The starting design is a 64-residue minibinder with two helices set against its target, a GntR-family transcriptional regulator from Pseudomonadota, of which the sequence here may be a single domain. All structures and binding outcomes below are computed predictions, and none comes from an assay.

Target: MSQVLEVEKQLRKLILNMELGPGERLTERWAEAKFNASRTPVRAALQKLESEGLICRDGIRWLVAPIDADEIEQLCIYREILEVAALKLSVSQITEEQLNNLERLLKETTVDSPEESMENAGTRFHRELARLCNNAFIIEGINDALRRLSRARWLDRAPSNPAWDEHREIFVALRSRDTDKAVELLATHLCESRLRLLDTITSSKRSLRARGIAIS

Starting binder: GEKDKIISELFKEIRKLYKIRNKLQYNVYWGKFSKEKKEEMYKEYLKVKKIIKELYDKIRELLK

In silico complex, binder last:
């Protein structure tokens, strides 16, 4: 494993876990010390994370990318368009093996699973559902949106994660080959998820800013 | 404003109901209960789902 890839992995984890919060300043010197890495691999890792939207530049400085509510709304709408289209393209071709794999994924969690585990499984469900369309451009668009939304979704973590029930309803519709129902359920799920996420962000802005989180 | 406060309270109620709905669904499909008990839980599950849908309908109306 290259030093670049290791620095990328560790830094990405800190940002996505909100251990480095939106708007926090990063320096190359800090990263060299933190990850016991030299300048060249650190710079390459930072450039890669910038291309993923996880960090940005403010002049000559590196910052953990701020959370922008308008950007989040746009990403949610983009995600919805792509995921619904991907499912529509897939529904006549879904194999029993693919359905069994989705079922296995859903069984990894229960109603009593930790919130983080349920969130991770939910993200994987959407990724696996998208893969069924077998279109690399659509799949990557969905993956990119999910990556860019992960920090905002971290803010919407709650003991009562609604996705557990809703993912299972989508799966049941797919298992029974009721394709119109599966698409309708997915569209409703994504719309409601968008509304809920934006409510969390909007209602929490003052509290989050008081905690030093850069959010607009 | 007043609409934002109302919407926030509606989401608070929805979040409470999600926990109930999720547990009912799990128990109905994967829980170890009698057929009769599962039928009772399924009726309650549908009732909770209907309430959640009505709350989202109110939110959509306020956001129009």
């Amino acid at each position: 494993m290259s030093q670049v890839l290791e620095v990328e992995k560790q830094l990405r984890k800190l940002i996505l876990n909100m251990e480095l919060g939106p708007g926090e300043r990063l320096t190359e010197r800090w990263a060299e010390a933190k990850f016991n890495a030299s300048r060249t691999p650190v710079r390459a890792a930072l450039q890669k994370l910038e291309s993923e939207g996880l960090i940005c530049r403010d002049g000559i400085r590196w910052l953990v990318a701020p959370i922008d509510a308008d950007e989040i709304e746009q990403l949610c709408i983009y995600r919805e368009i792509l995921e619904v289209a991907a499912l529509k393209l897939s529904v006549s071709q879904i194999t029993e093996e693919q359905l069994n794999n989705l079922e296995r994924l859903l069984k990894e969690t229960t109603v009593d699973s930790p919130e983080e585990s349920m969130e991770n499984a939910g993200t994987r469900f959407h990724r696996e559902l998208a893969r069924l369309c077998n279109n690399a451009f659509i799949i990557e668009g969905i993956n990119d949106a999910l990556r860019r939304l992960s920090r905002a979704r971290w803010l919407d973590r709650a003991p009562s994660n609604p996705a557990w029930d809703e993912h299972r309803e989508i799966f049941v519709a797919l298992r029974s080959r009721d394709t119109d129902k599966a698409v309708e359920l997915l569209a409703t799920h994504l719309c409601e998820s968008r509304l809920r996420l934006l409510d969390t962000i909007t209602s929490s802005k003052r509290s989050l800013r008081a905690r030093g989180i850069a959010i607009s | 404003g007043e609409k934002d406060k109302i919407i926030s309270e509606l989401f608070k109620e929805i979040r409470k109901l999600y926990k109930i709905r999720n547990k009912l669904q799990y128990n109905v499909y994967w829980g170890k209960f009698s057929k009769e008990k599962k039928e009772e839980m399924y009726k309650e599950y549908l009732k909770v789902k209907k309430i959640i849908k009505e709350l989202y309908d109110k939110i959509r109306e306020l956001l129009k």

The binder's first helix makes most of the contacts. Its F11 and R15 lie against the target helix bearing L195, R196 and D199, while its Y18, R21 and N22 follow the target loop around P162. Further along, binder Q25, Y26 and W30 gather around target W164. The second helix contributes Y45 and K49 near target E169, and Y56 near target E192. Each mutant is made from, and compared with, the incumbent, meaning the best design so far.

The first mutant is Y56N, on the second helix, where the tyrosine rests against target E192 and hydrogen-bonds to R196. By the model's reckoning, it is a weaker binder than the incumbent. The model cannot place it reliably, so its contacts are unknown. Asparagine is polar but short, and probably cannot span the distance the tyrosine covers.

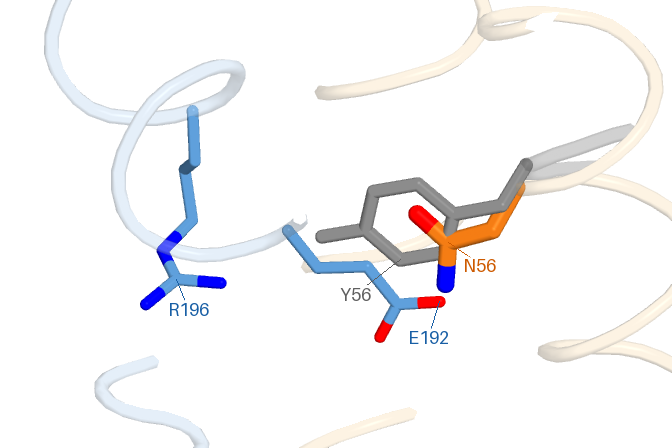
Y56N beside target E192 and R196, with the old side chain in gray, the new one in orange and target residues in blue. The close-ups each come from a single predicted structure, whose polar contacts are dashed; only those that persist from model to model count as bonds in the text.

R60Y changes a second-helix arginine that only grazes target C191 and E192. With it, the binder is predicted to hold the target about as tightly. The new ring leans on target L195, while binder R15 loses its hydrogen bond to the backbone of target S160. The position seems peripheral, and R60 stays.

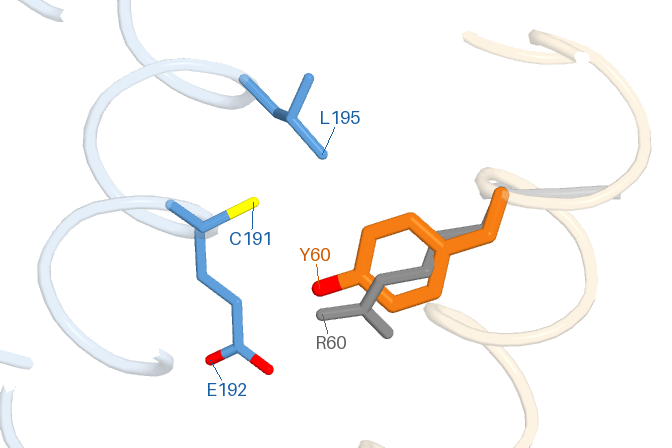
R60Y with target C191, E192 and L195.

F11L/R15K alters neighbouring turns of the first helix. F11 covers target L195, R196 and D199, and R15 forms salt bridges to target D156 and D199 and hydrogen bonds to S160, R196 and T200. Given both changes, the binder will likely bind worse, the model suggests. The leucine no longer reaches L195, which binder Y56 now contacts, and the lysine only brushes S160 and T200. This mutant alone cannot apportion the loss.

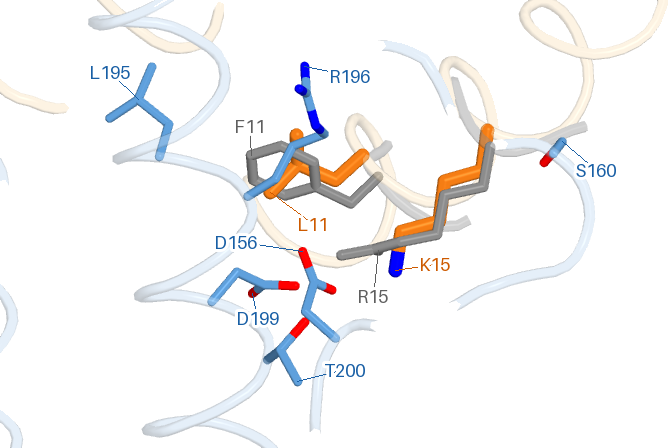
F11L/R15K with target D156, S160, L195, R196, D199 and T200.

Y45Q replaces a second-helix tyrosine that hydrogen-bonds to target D165 and E169. The model rates this variant a weaker binder than the incumbent. The glutamine finds no lasting partner, and binder R15 also loses its links to target D156 and S160. Glutamine can donate hydrogen bonds, but it apparently lacks the reach to deliver them here.

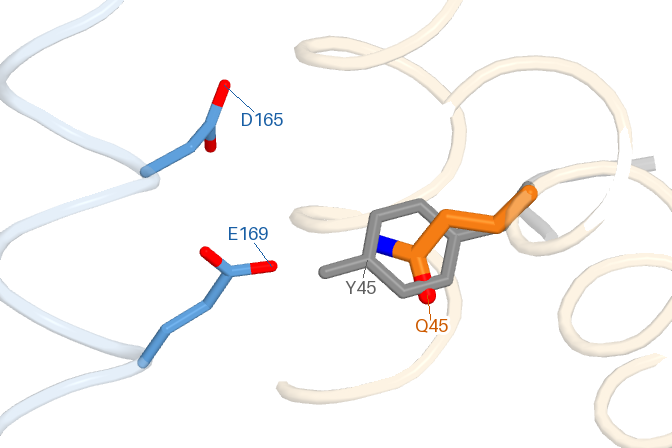
Y45Q with target D165 and E169.

Y56L returns to the tyrosine that meets target E192 and R196. With leucine there, the binder appears in the model to bind less tightly, and its placement is uncertain. A small polar residue and an aliphatic one have now both fallen short, which suggests that the long ring, its hydroxyl or both are needed.

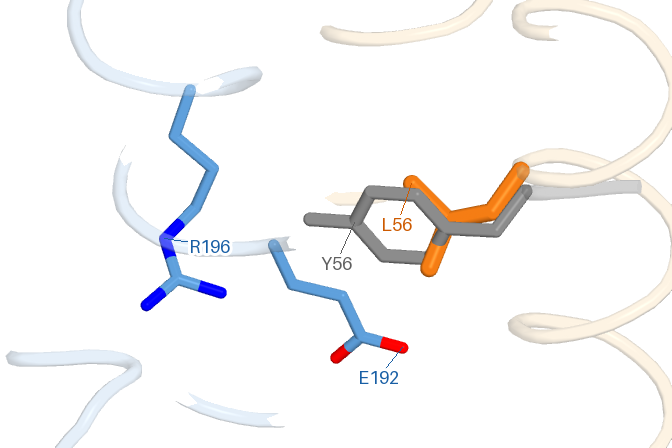
Y56L with target E192 and R196.

W30S/Y56H changes that same tyrosine along with the first-helix tryptophan lying against target W164. If the binder is given this pair, it is expected to bind worse. The serine makes no persistent contact, and the histidine keeps E192 but misses the hydrogen bond to R196. Binder L63 picks up target L195, and binder R15 lets go of target S160. Both changes shrink an aromatic residue, and either could be responsible.

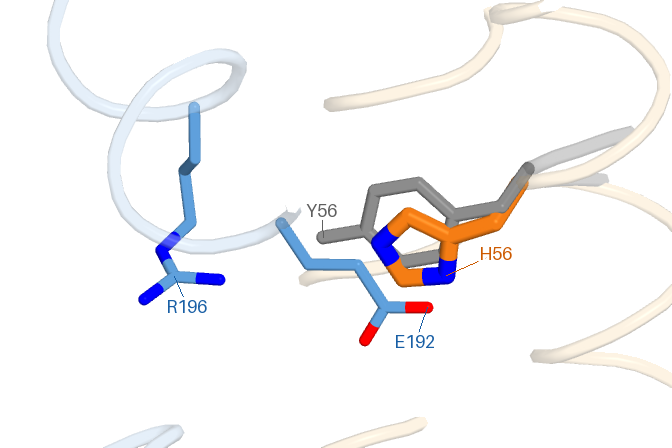
Y56H, from W30S/Y56H, with target E192 and R196.

R21E reverses a charge in the middle of the first helix, where the arginine forms salt bridges with target D165 and E166 and hydrogen-bonds to the backbone of P162. By the model's reckoning, this is a far weaker binder than the incumbent. No dependable complex emerges. A glutamate would face the acidic pair that the arginine complemented, so repulsion in place of attraction is the likely cause.

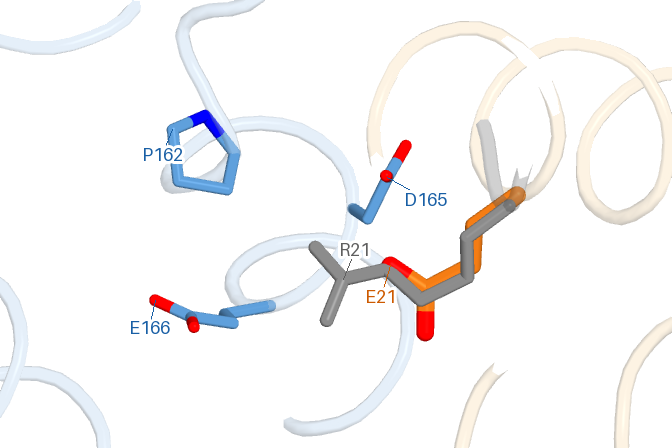
R21E with target P162, D165 and E166.

R15A cuts back the arginine that reaches target D156, S160, R196, D199 and T200. With alanine, the binder is predicted to bind less tightly. The methyl group scarcely meets S160, and binder Y18 no longer lies against target R196. So small a side chain probably leaves the space between the target's loop and helix unfilled.

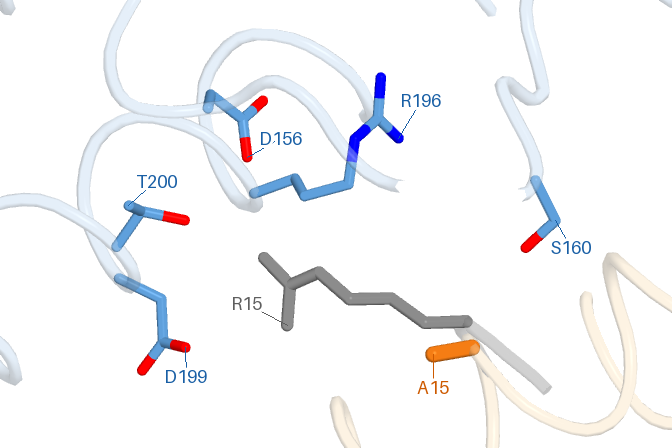
R15A with target D156, S160, R196, D199 and T200.

R15K, this time alone, swaps the same arginine and its polar network for another long, basic residue. In the model, the binder will likely bind no differently, and the incumbent stays. The lysine makes only a glancing contact with target T200, so the arginine's salt bridges seem worth less than they look. This also points to F11L as the costly part of the earlier pair, at least alongside the lysine.

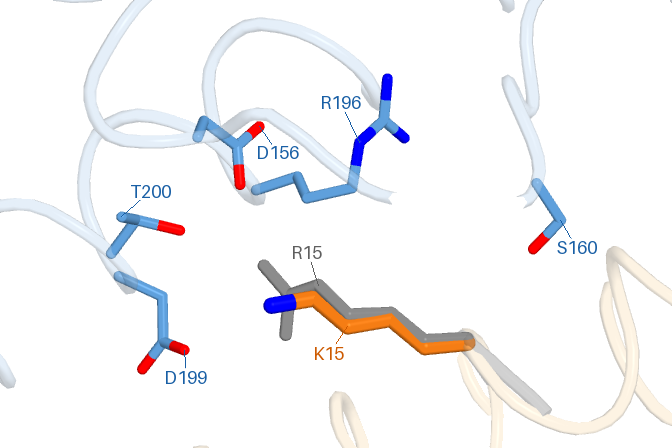
R15K with target D156, S160, R196, D199 and T200.

R15Y puts an uncharged ring in place of the arginine bridging target D156 and D199. The model rates this variant a stronger binder, and it becomes the incumbent. The tyrosine settles against target A158 and R196, and binder Y56 gains contact with target L195. Taken with alanine and lysine, this suggests that filling the space matters more than carrying a positive charge.

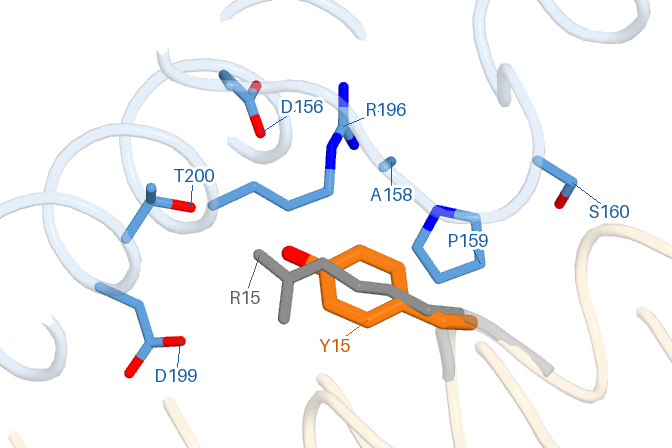
R15Y with target D156, A158, R196 and D199.

Y15R/Q25N restores the arginine where the tyrosine touches target A158 and R196, and shortens a first-helix glutamine that hydrogen-bonds to the side chain and backbone of target D165. With both, the binder appears in the model to bind less tightly. The arginine regains R196, D199 and T200, the asparagine keeps only the side-chain bond to D165, and binder Y56 leaves target L195. Undoing R15Y could explain the loss, so the effect of Q25N is unresolved.

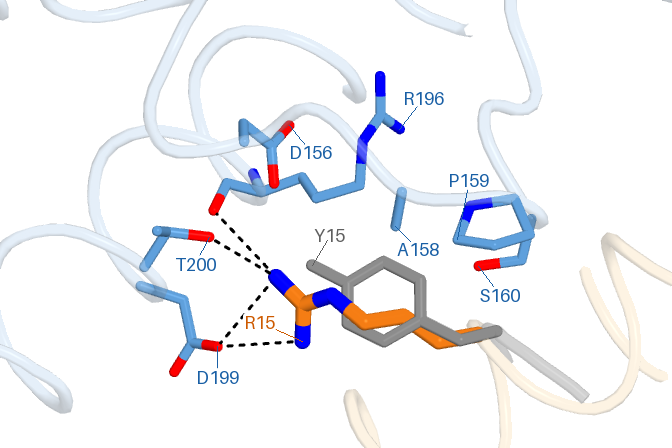
Y15R, from Y15R/Q25N, with target A158, R196, D199 and T200.

Y29Q changes a tyrosine late in the first helix that has no stable contact with the target. Given this change, the binder is expected to bind worse. The glutamine makes no contact either, but its neighbours slip: binder Q25 loses the backbone of target D165, binder Y26 loses target W164, and binder W30 loses target R168. The effect seems indirect, and the contacts do not reveal its cause.

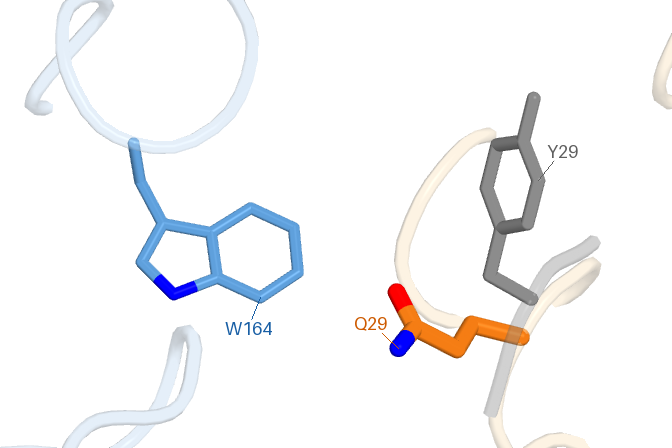
Y29Q near target W164, with the old binder laid onto the new pose.

Y18L/Y56F changes the tyrosines, one on each helix, that hydrogen-bond to target R196. Y18 also lies against target P162, and Y56 against target E192 and L195. By the model's reckoning, the variant is a far weaker binder than the incumbent, with no trustworthy placement. Removing both hydroxyls from R196 may be too much, though leucine's shape could also matter, and neither change is tested alone.

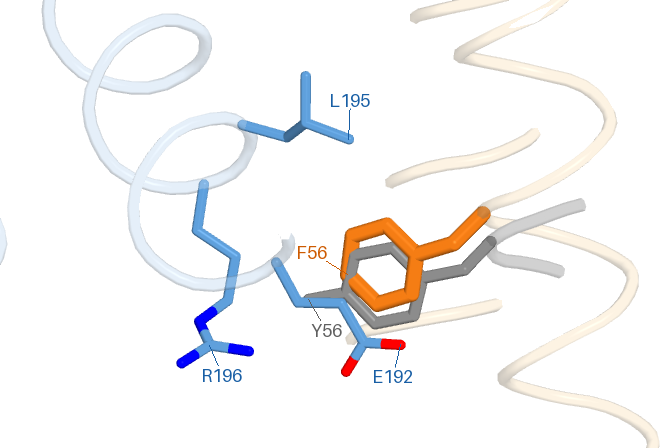
Y56F, from Y18L/Y56F, with target E192, L195 and R196.

Q25S shrinks the glutamine that presses against target D165 and hydrogen-bonds to it. With serine, the binder is predicted to bind far more tightly, and this mutant becomes the incumbent. The serine keeps a hydrogen bond to D165. Target R168 now meets binder Y29 and hydrogen-bonds to binder Y45, which gives up target E169, while binder R21 lies less closely against D165. A small polar side chain plausibly makes room for R168 to join the interface.

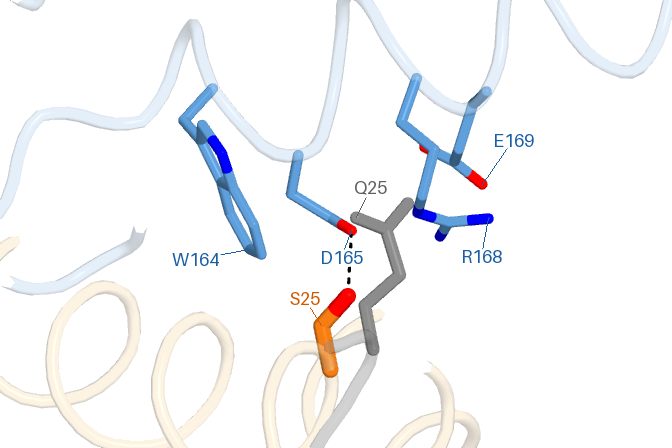
Q25S with target W164, D165, R168 and E169.

Y45E replaces the tyrosine that now rests on target D165 and hydrogen-bonds to both D165 and R168. If the binder is given glutamate here, the model expects it to bind worse. Those contacts vanish and the new carboxylate sits close to target E169, although binder S25 draws nearer to D165. As with glutamine, the tyrosine's reach is lost, and repulsion probably adds to the cost.

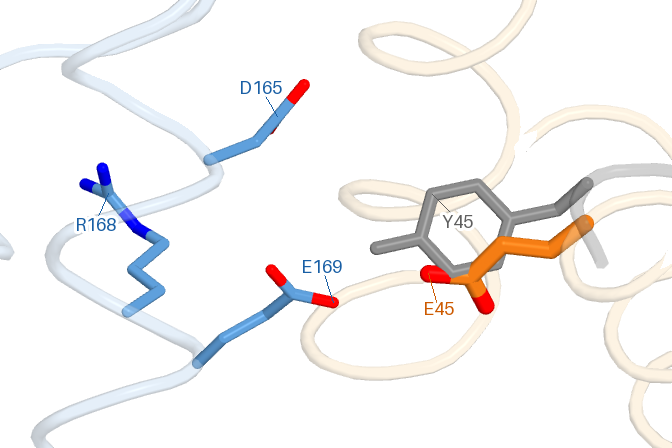
Y45E with target D165, R168 and E169.

Y29Q is tried again, now with S25 in place and the tyrosine lying against target R168. The model rates the variant a stronger binder than the incumbent, and the change is kept. The glutamine also lies against R168, so the contacts do not explain the gain. The same change has gone opposite ways in designs differing only at position 25, which suggests that these positions, a helical turn apart, are coupled.

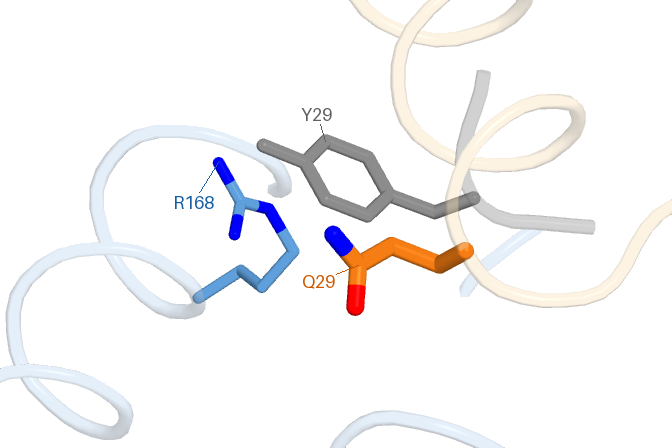
Y29Q with target R168.

Y18M/Y26I changes two first-helix tyrosines. Y18 touches target P162 and hydrogen-bonds to R196, and Y26 touches target W164. With the pair, the binder appears in the model to bind more tightly, and both changes are carried forward. The methionine fits against P162, A163 and R196, the isoleucine meets T110 as well as W164, and binder N22 gains a hydrogen bond to the backbone of target D165. Closer nonpolar contact may outweigh the lost hydroxyl bond, but neither change can be credited separately.

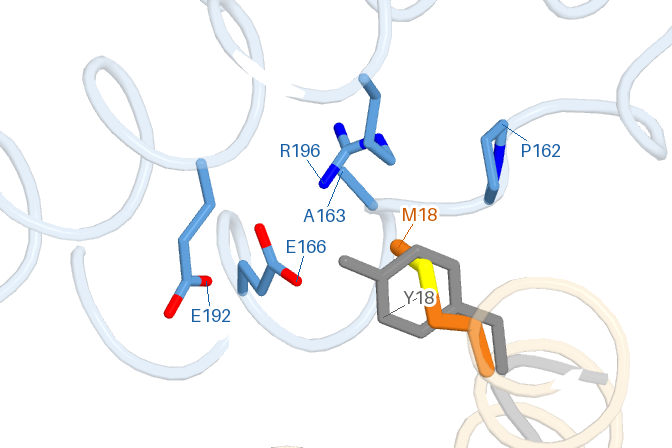
Y18M, from Y18M/Y26I, with target P162, A163 and R196.

W30L reduces the tryptophan that now spans target K107, T110 and W164. Given leucine, the binder will likely bind far worse, according to the model. The leucine only skims T110, binder M18 loses target A163, and binder N22 loses the backbone of target D165. The broad indole probably anchors this end of the helix and steadies contacts several turns away.

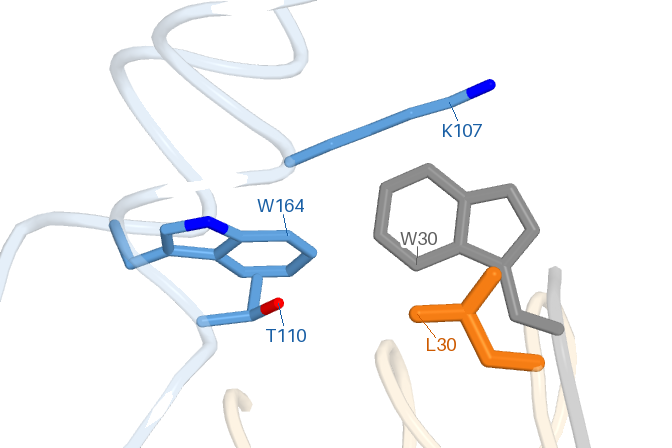
W30L with target K107, T110 and W164.

The best design overall carries R15Y/Y18M/Q25S/Y26I/Y29Q. It is predicted to bind far better than the start, and the model is confident of its interface.

Final binder: GEKDKIISELFKEIYKLMKIRNKLSINVQWGKFSKEKKEEMYKEYLKVKKIIKELYDKIRELLK

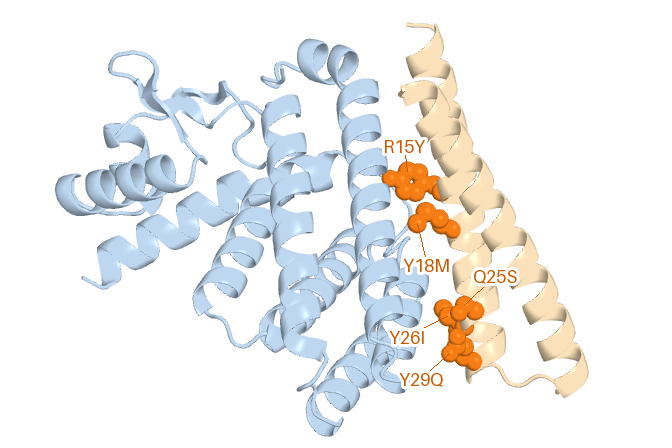
The whole final complex, with the target in pale blue, the binder in pale orange and the side chains that differ from the start as orange spheres.

Against this target, the predictions favor large side chains around target R196: tyrosine at binder positions 15 and 56 and, on less direct evidence, phenylalanine at 11. At the target's acidic D165 and E166, they favor arginine at binder 21 and the long reach of tyrosine at 45. Beside target D165 and R168, they favor a small serine at binder 25, with glutamine at 29 once that serine is present. Around target W164 they favor tryptophan at binder 30, and methionine at 18 with isoleucine at 26 is favored as a pair. Binder N22 and K49 also make polar contacts, to the target backbone and to E169, but are untested. The changes to avoid are acidic residues at binder 21 or 45, alanine at 15, and smaller replacements for the rings at 30, 45 and 56.